# Mutations in a nanobody against an (S)-ureidoglycine aminohydrolase cupin domain

The nanobody covered a surface made of a short helix, nearby strands and loops on an (S)-ureidoglycine aminohydrolase cupin domain-containing protein from Micrococcales. All structures and changes in binding came from computation, with none measured experimentally.

Target sequence: MAHTETPAHLAAGAVTDTLALELPLEQLPAEEVRAGAPRAGATDIDAGPGLELGVWEMTEGTAVDVEADECFVVLRGSATVTIFSDGDEPDAVLELGPGSLGRLAAGMRTEWVIHEDLRKVYILPVG

Starting nanobody sequence: EVQLVESGGGVVQPGGSLRLSCVASRISIDKLFMAWYRQTPGNQRDWLATIFSEGETNYADSVKGRFTVSRDNAKNTVYLQMNSLRPEDTALYYCRDILYDYWGQGTLVTVSS

Residues are numbered sequentially along each chain, without an antibody numbering scheme. On the target, the helix supplied A30, E31 and E32, followed by loop residues V33 and R34. Strands contributed V64, D65, V66 and R109, and another loop carried F84 through G87. Each variant had one mutation and was compared with the working design, the best sequence up to that point.

## Y to R at position 100

Changing Y to R at CDR3 position 100 was predicted to be neutral. The tyrosine had rested against target R109. Arginine kept that contact and formed a salt bridge with target D86, but the positive charge near R109 may have offset the gain. The starting sequence remained the working design.

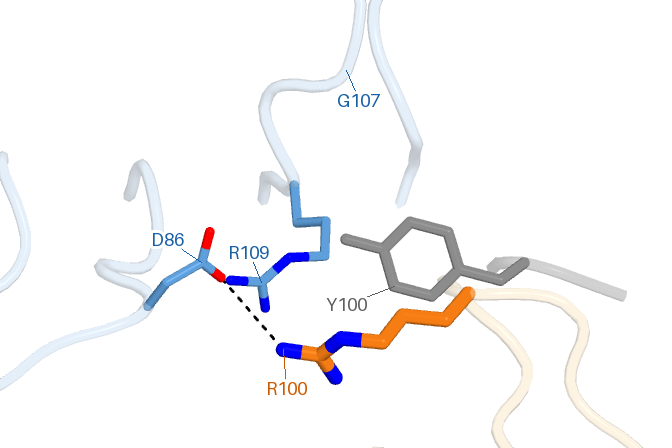
Y to R at position 100, with the old side chain in gray, the new one in orange and target D86, G107 and R109 in blue. The close-ups each come from a single predicted structure, whose polar contacts are dashed; only those that persist from model to model count as bonds in the text.

## F to L at position 33

The calculation neither favored nor disfavored F to L at CDR1 position 33. Phenylalanine had touched target V64 and F84, whereas leucine reached only V64. Despite this and other shifts in contacts, a smaller nonpolar group seemed tolerable. The mutation was not kept.

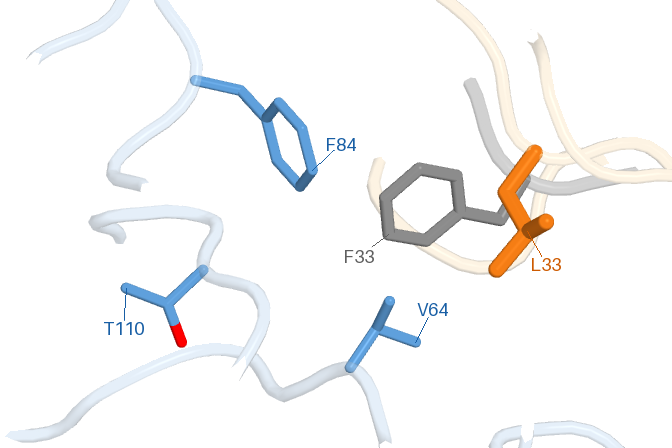
F to L at position 33, with target V64, F84 and T110.

## F to L at position 52

With F to L at CDR2 position 52, the nanobody was far less likely to bind, by the model. The ring had lain against target E32, R34 and V64, and without it no reliable complex emerged. Leucine probably could not span the same surface, and phenylalanine stayed.

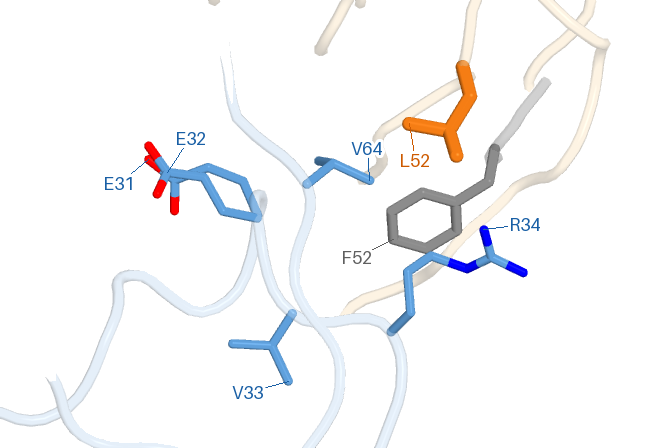
F to L at position 52, with target E31 through R34 and V64.

## I to V at position 98

I to V at CDR3 position 98 left the variant about equal by the score. Isoleucine had contacted target E31 and E32, while the shorter valine met only E31. The E32 contact appeared dispensable, but the working design was unchanged.

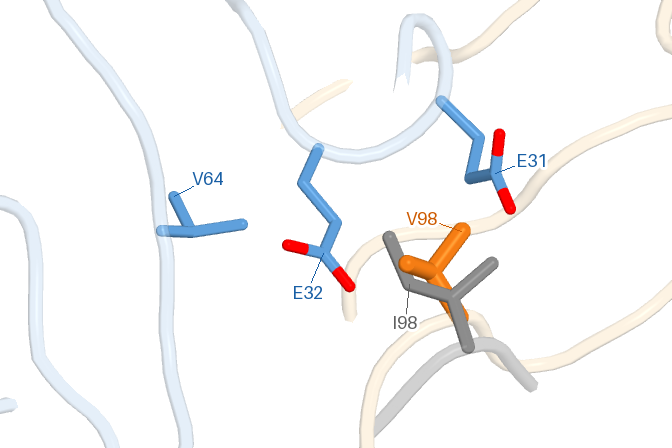
I to V at position 98, with target E31, E32 and V64.

## S to G at position 53

S to G at CDR2 position 53 was predicted to have little effect on binding. Serine had only grazed target F84, and glycine made no persistent contact, so there was probably little to lose. Serine was retained.

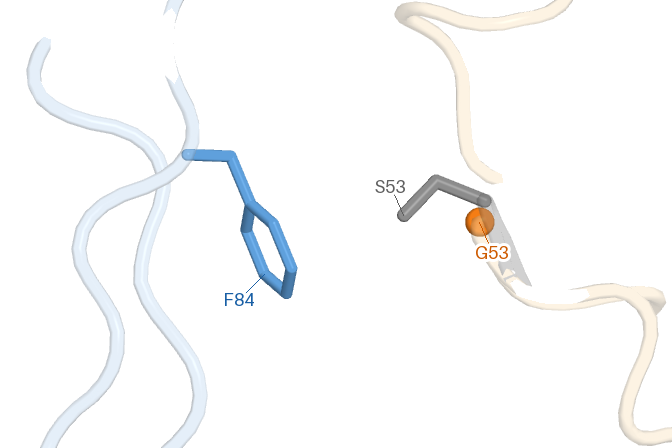
S to G at position 53, with target F84.

## F to Y at position 33

The calculation disfavored F to Y at CDR1 position 33, and it was dropped. Both rings touched target V64 and F84, so the contacts did not explain the result. The added hydroxyl may have been poorly suited to these nonpolar neighbors.

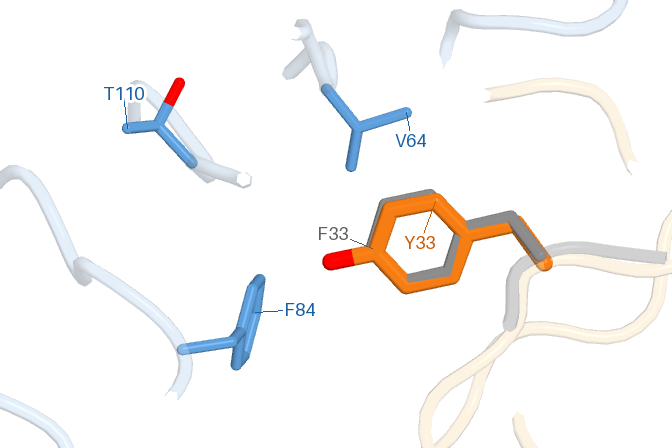
F to Y at position 33, with target V64, F84 and T110.

## L to I at position 99

Replacing L with I at CDR3 position 99 was predicted to impair binding. Leucine had fitted against target V64, D65, V66 and R109, but isoleucine kept only V66 and R109. Binder F33 also lost touch with target F84. Branching closer to the backbone may have spoiled the fit, and leucine stayed.

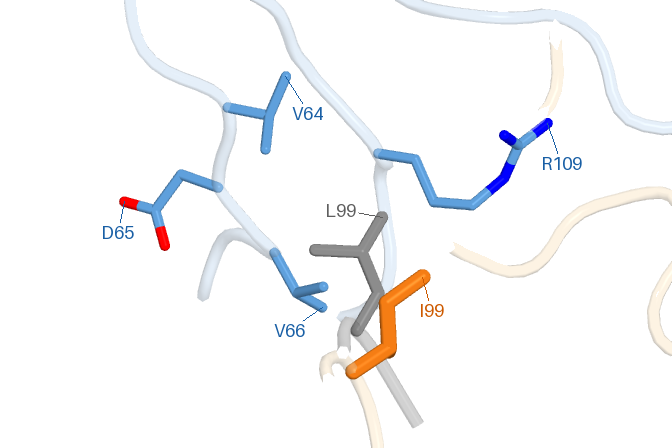
L to I at position 99, with target V64, D65, V66 and R109.

## N to W at position 58

N to W at CDR2 position 58 was predicted to be strongly deleterious and was discarded. Asparagine had hydrogen-bonded to the backbone of target V33. With tryptophan the nanobody could not be placed with confidence, perhaps because the bulky ring crowded that close approach.

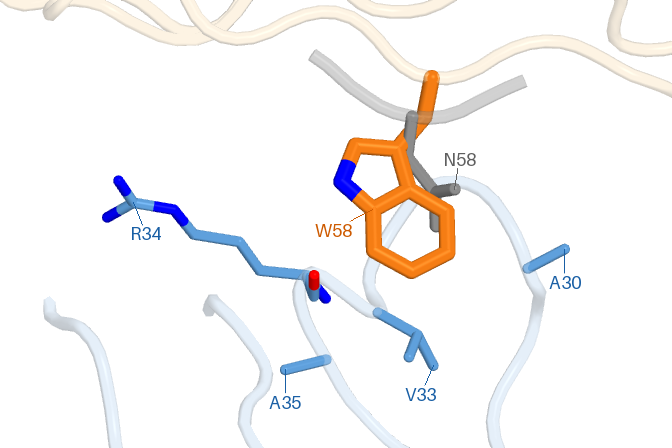
N to W at position 58, with target A30, V33, R34 and A35.

## S to R at position 53

With S to R at CDR2 position 53, the nanobody was much more likely to bind, by the model. Where serine had only brushed target F84, arginine lay against the ring and formed a salt bridge with target D91. Its length and charge apparently served both partners, outweighing the loss of a salt bridge between binder E54 and target R34. This variant became the working design.

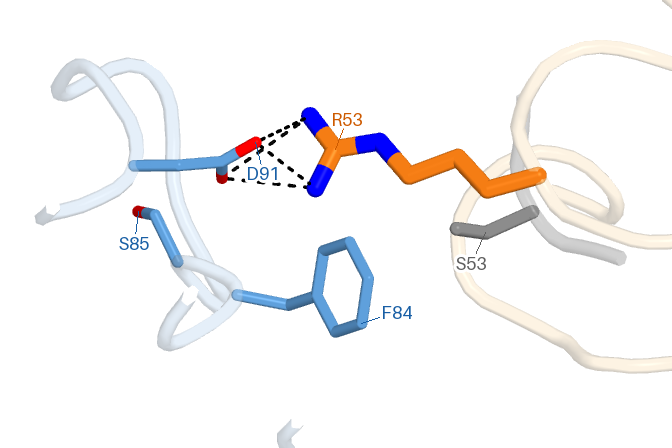
S to R at position 53, with target F84, S85 and D91.

## F to Y at position 52

F to Y at CDR2 position 52 was far inferior by the score. In the working design, phenylalanine touched target E32, V33, R34 and V64. Tyrosine kept R34 and hydrogen-bonded to the V33 backbone, but lost E32 and V64, while binder T50 lost its bond to the target E31 backbone. Accommodating the hydroxyl seemed to displace the ring, and the mutation was rejected.

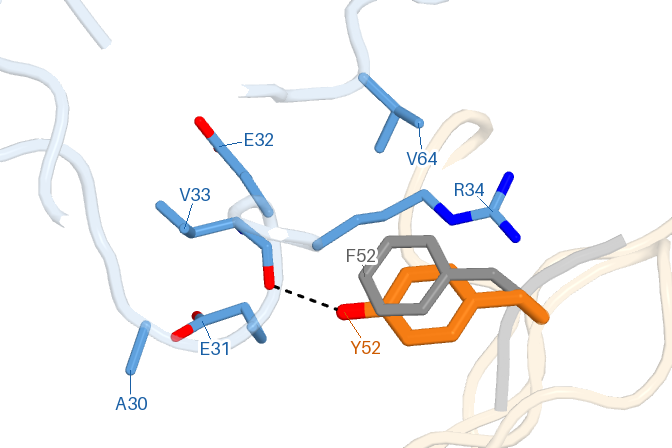
F to Y at position 52, with target A30 through R34 and V64.

## I to N at position 98

The calculation strongly disfavored I to N at CDR3 position 98. Isoleucine had rested on target E31 and E32, whereas asparagine gave no dependable binding geometry. Since valine had been tolerated, the position probably needed nonpolar character more than exact length. Isoleucine stayed.

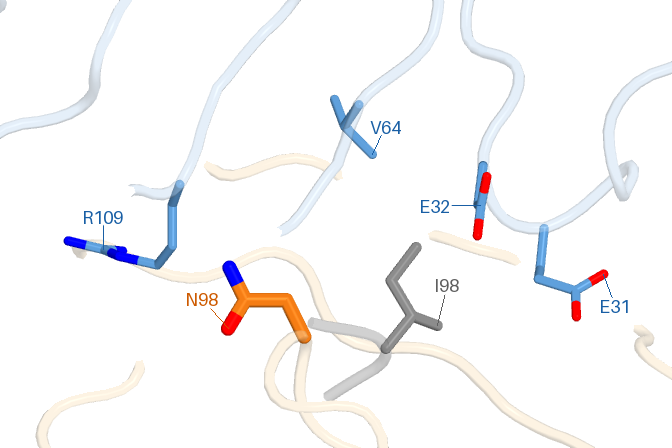
I to N at position 98, with target E31, E32, V64 and R109.

## F to L at position 52, with R53 present

F to L at CDR2 position 52, now beside binder R53, was predicted to impair binding severely. The ring that had covered target E32 through R34 and V64 was gone, and the placement was again uncertain. R53 apparently could not compensate, and phenylalanine was kept.

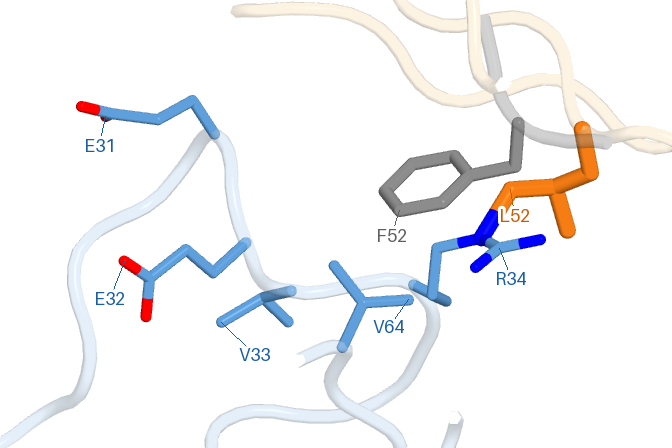
F to L at position 52, with target E31 through R34 and V64.

## R to Y at position 96

R to Y at CDR3 position 96 made binding far less likely, by the model. Arginine had formed a salt bridge with target E31, while tyrosine found no lasting partner. Binder E54 regained its bridge to target R34, but this seemed a poor substitute. The variant was set aside.

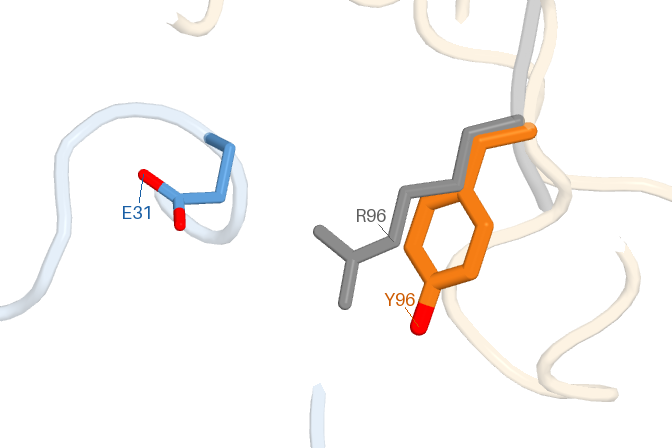
R to Y at position 96, with target E31.

## R to W at position 96

R to W at the same position was predicted to be highly deleterious. Tryptophan gave up the bridge to target E31 and made no consistent contact, while interactions around target R109 were rearranged. Both aromatic substitutions suggested that E31 needed a positive partner, and arginine remained.

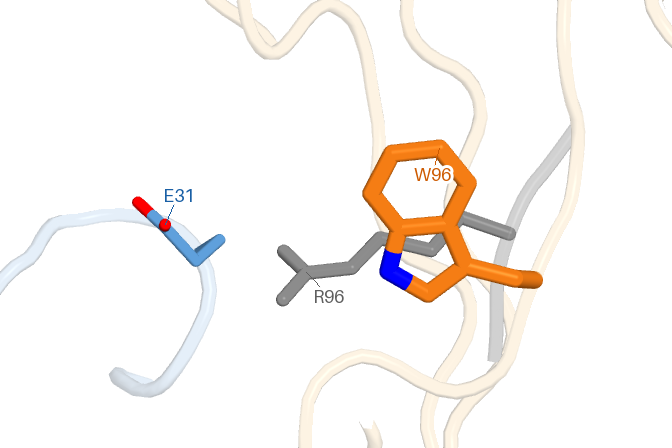
R to W at position 96, with target E31.

## R to E at position 53

The variant with R to E at CDR2 position 53 was inferior by the score. Glutamate gave up the contacts with target F84 and D91 and paired with target R34 instead. That bridge apparently did not replace arginine's combination of packing and charge pairing, so R53 was retained.

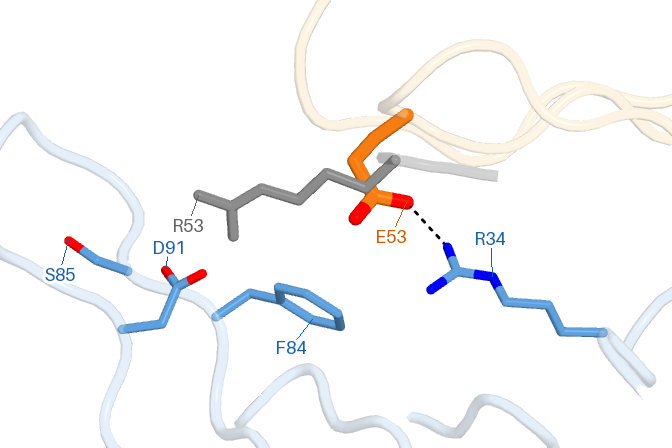
R to E at position 53, with target R34, F84, S85 and D91.

## F to K at position 33

The calculation heavily disfavored F to K at CDR1 position 33, and it was not adopted. Phenylalanine had sat against target V64 and F84, but lysine yielded no trustworthy complex. Placing a charge against this hydrophobic patch was probably costly.

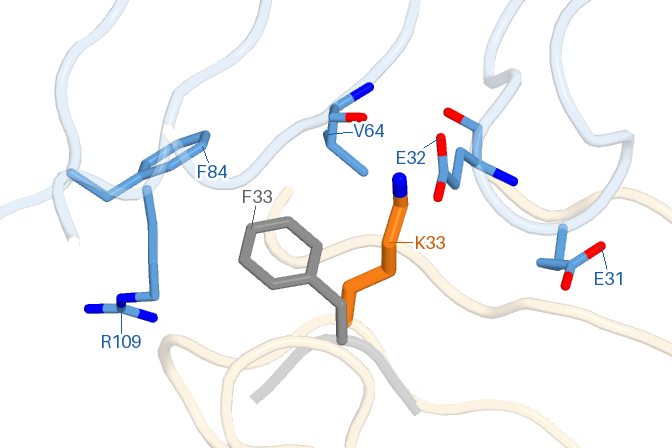
F to K at position 33, with the variant laid onto the earlier design's pose and target E31, E32, V64, F84 and R109 drawn.

## Y to R at position 100, with R53 present

Y to R at CDR3 position 100 was predicted to improve binding in this background. Tyrosine had been hydrogen-bonded to target D86 and R109. Arginine formed a salt bridge with D86 and lay against R109 despite their like charges. Binder K31 also gained contact with target D86, and binder R53 bonded to the target S85 backbone. The mutation had been neutral earlier, so its benefit may have depended on R53 engaging the same loop. It joined the working design.

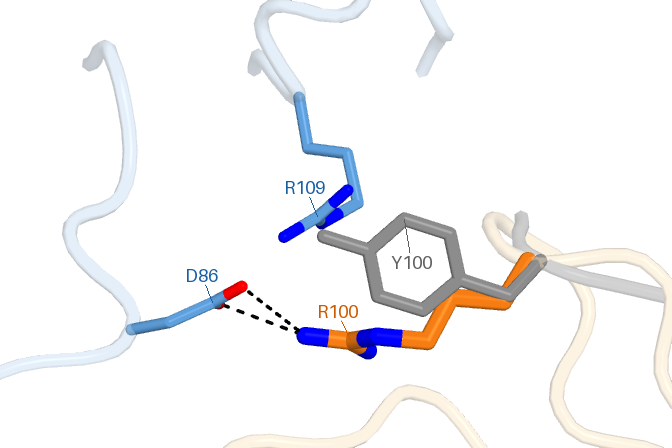
Y to R at position 100, with target D86 and R109.

## F to I at position 33

F to I at CDR1 position 33 was predicted to be beneficial and was carried forward. Isoleucine preserved phenylalanine's contacts with both target V64 and F84, and binder L99 now reached F84 too, although binder R53 lost its bond to target S85. The compact nonpolar side chain may have let its neighbors settle more closely.

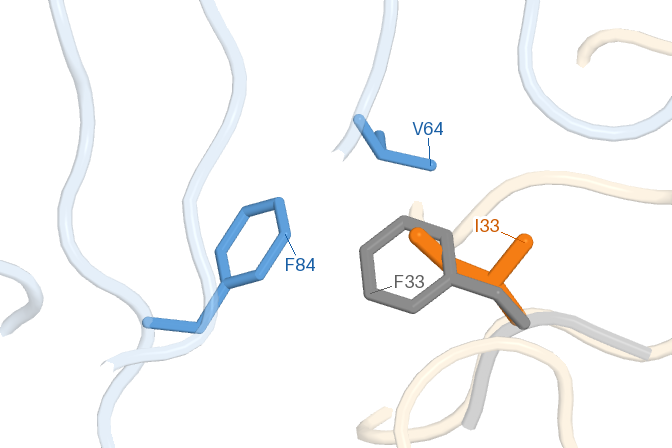
F to I at position 33, with target V64 and F84.

## The resulting design

The best design combined S to R at position 53, Y to R at position 100 and F to I at position 33. It was far superior to the start by the score, and its interface was predicted with confidence.

Final nanobody sequence: EVQLVESGGGVVQPGGSLRLSCVASRISIDKLIMAWYRQTPGNQRDWLATIFREGETNYADSVKGRFTVSRDNAKNTVYLQMNSLRPEDTALYYCRDILRDYWGQGTLVTVSS

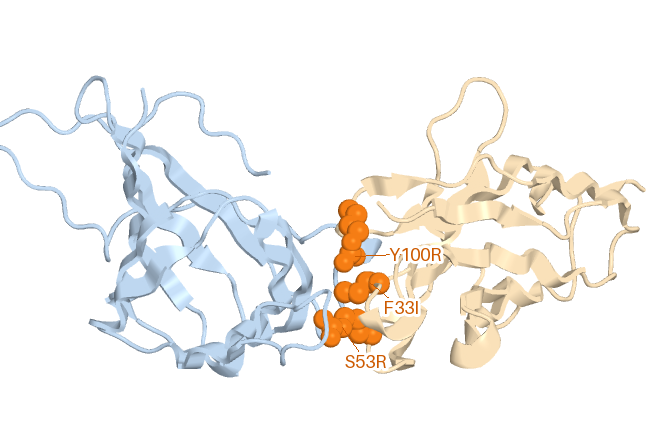
The final complex, with the target in pale blue, the binder in pale orange and the side chains that differ from the start as orange spheres.

## What the target wanted from a binder

The predictions favored nonpolar side chains around target V64 and F84: isoleucine at binder position 33, leucine at 99 and phenylalanine at 52, whose ring also covered target E32 through R34. Binder position 98 accepted isoleucine or valine against the helix.

Around this center, they favored arginines paired with target acids: binder R96 with E31, R53 with D91 and, once R53 was present, R100 with D86. Binder N58 supplied a small polar group for the target V33 backbone. Binder K31, Y37, W47, T50 and E56 also made contacts but were never varied.

By the calculation, the binder changes to avoid were a hydroxyl or charge at 33, leucine or tyrosine at 52, an acid at 53, tryptophan at 58, aromatics at 96, asparagine at 98 and isoleucine at 99.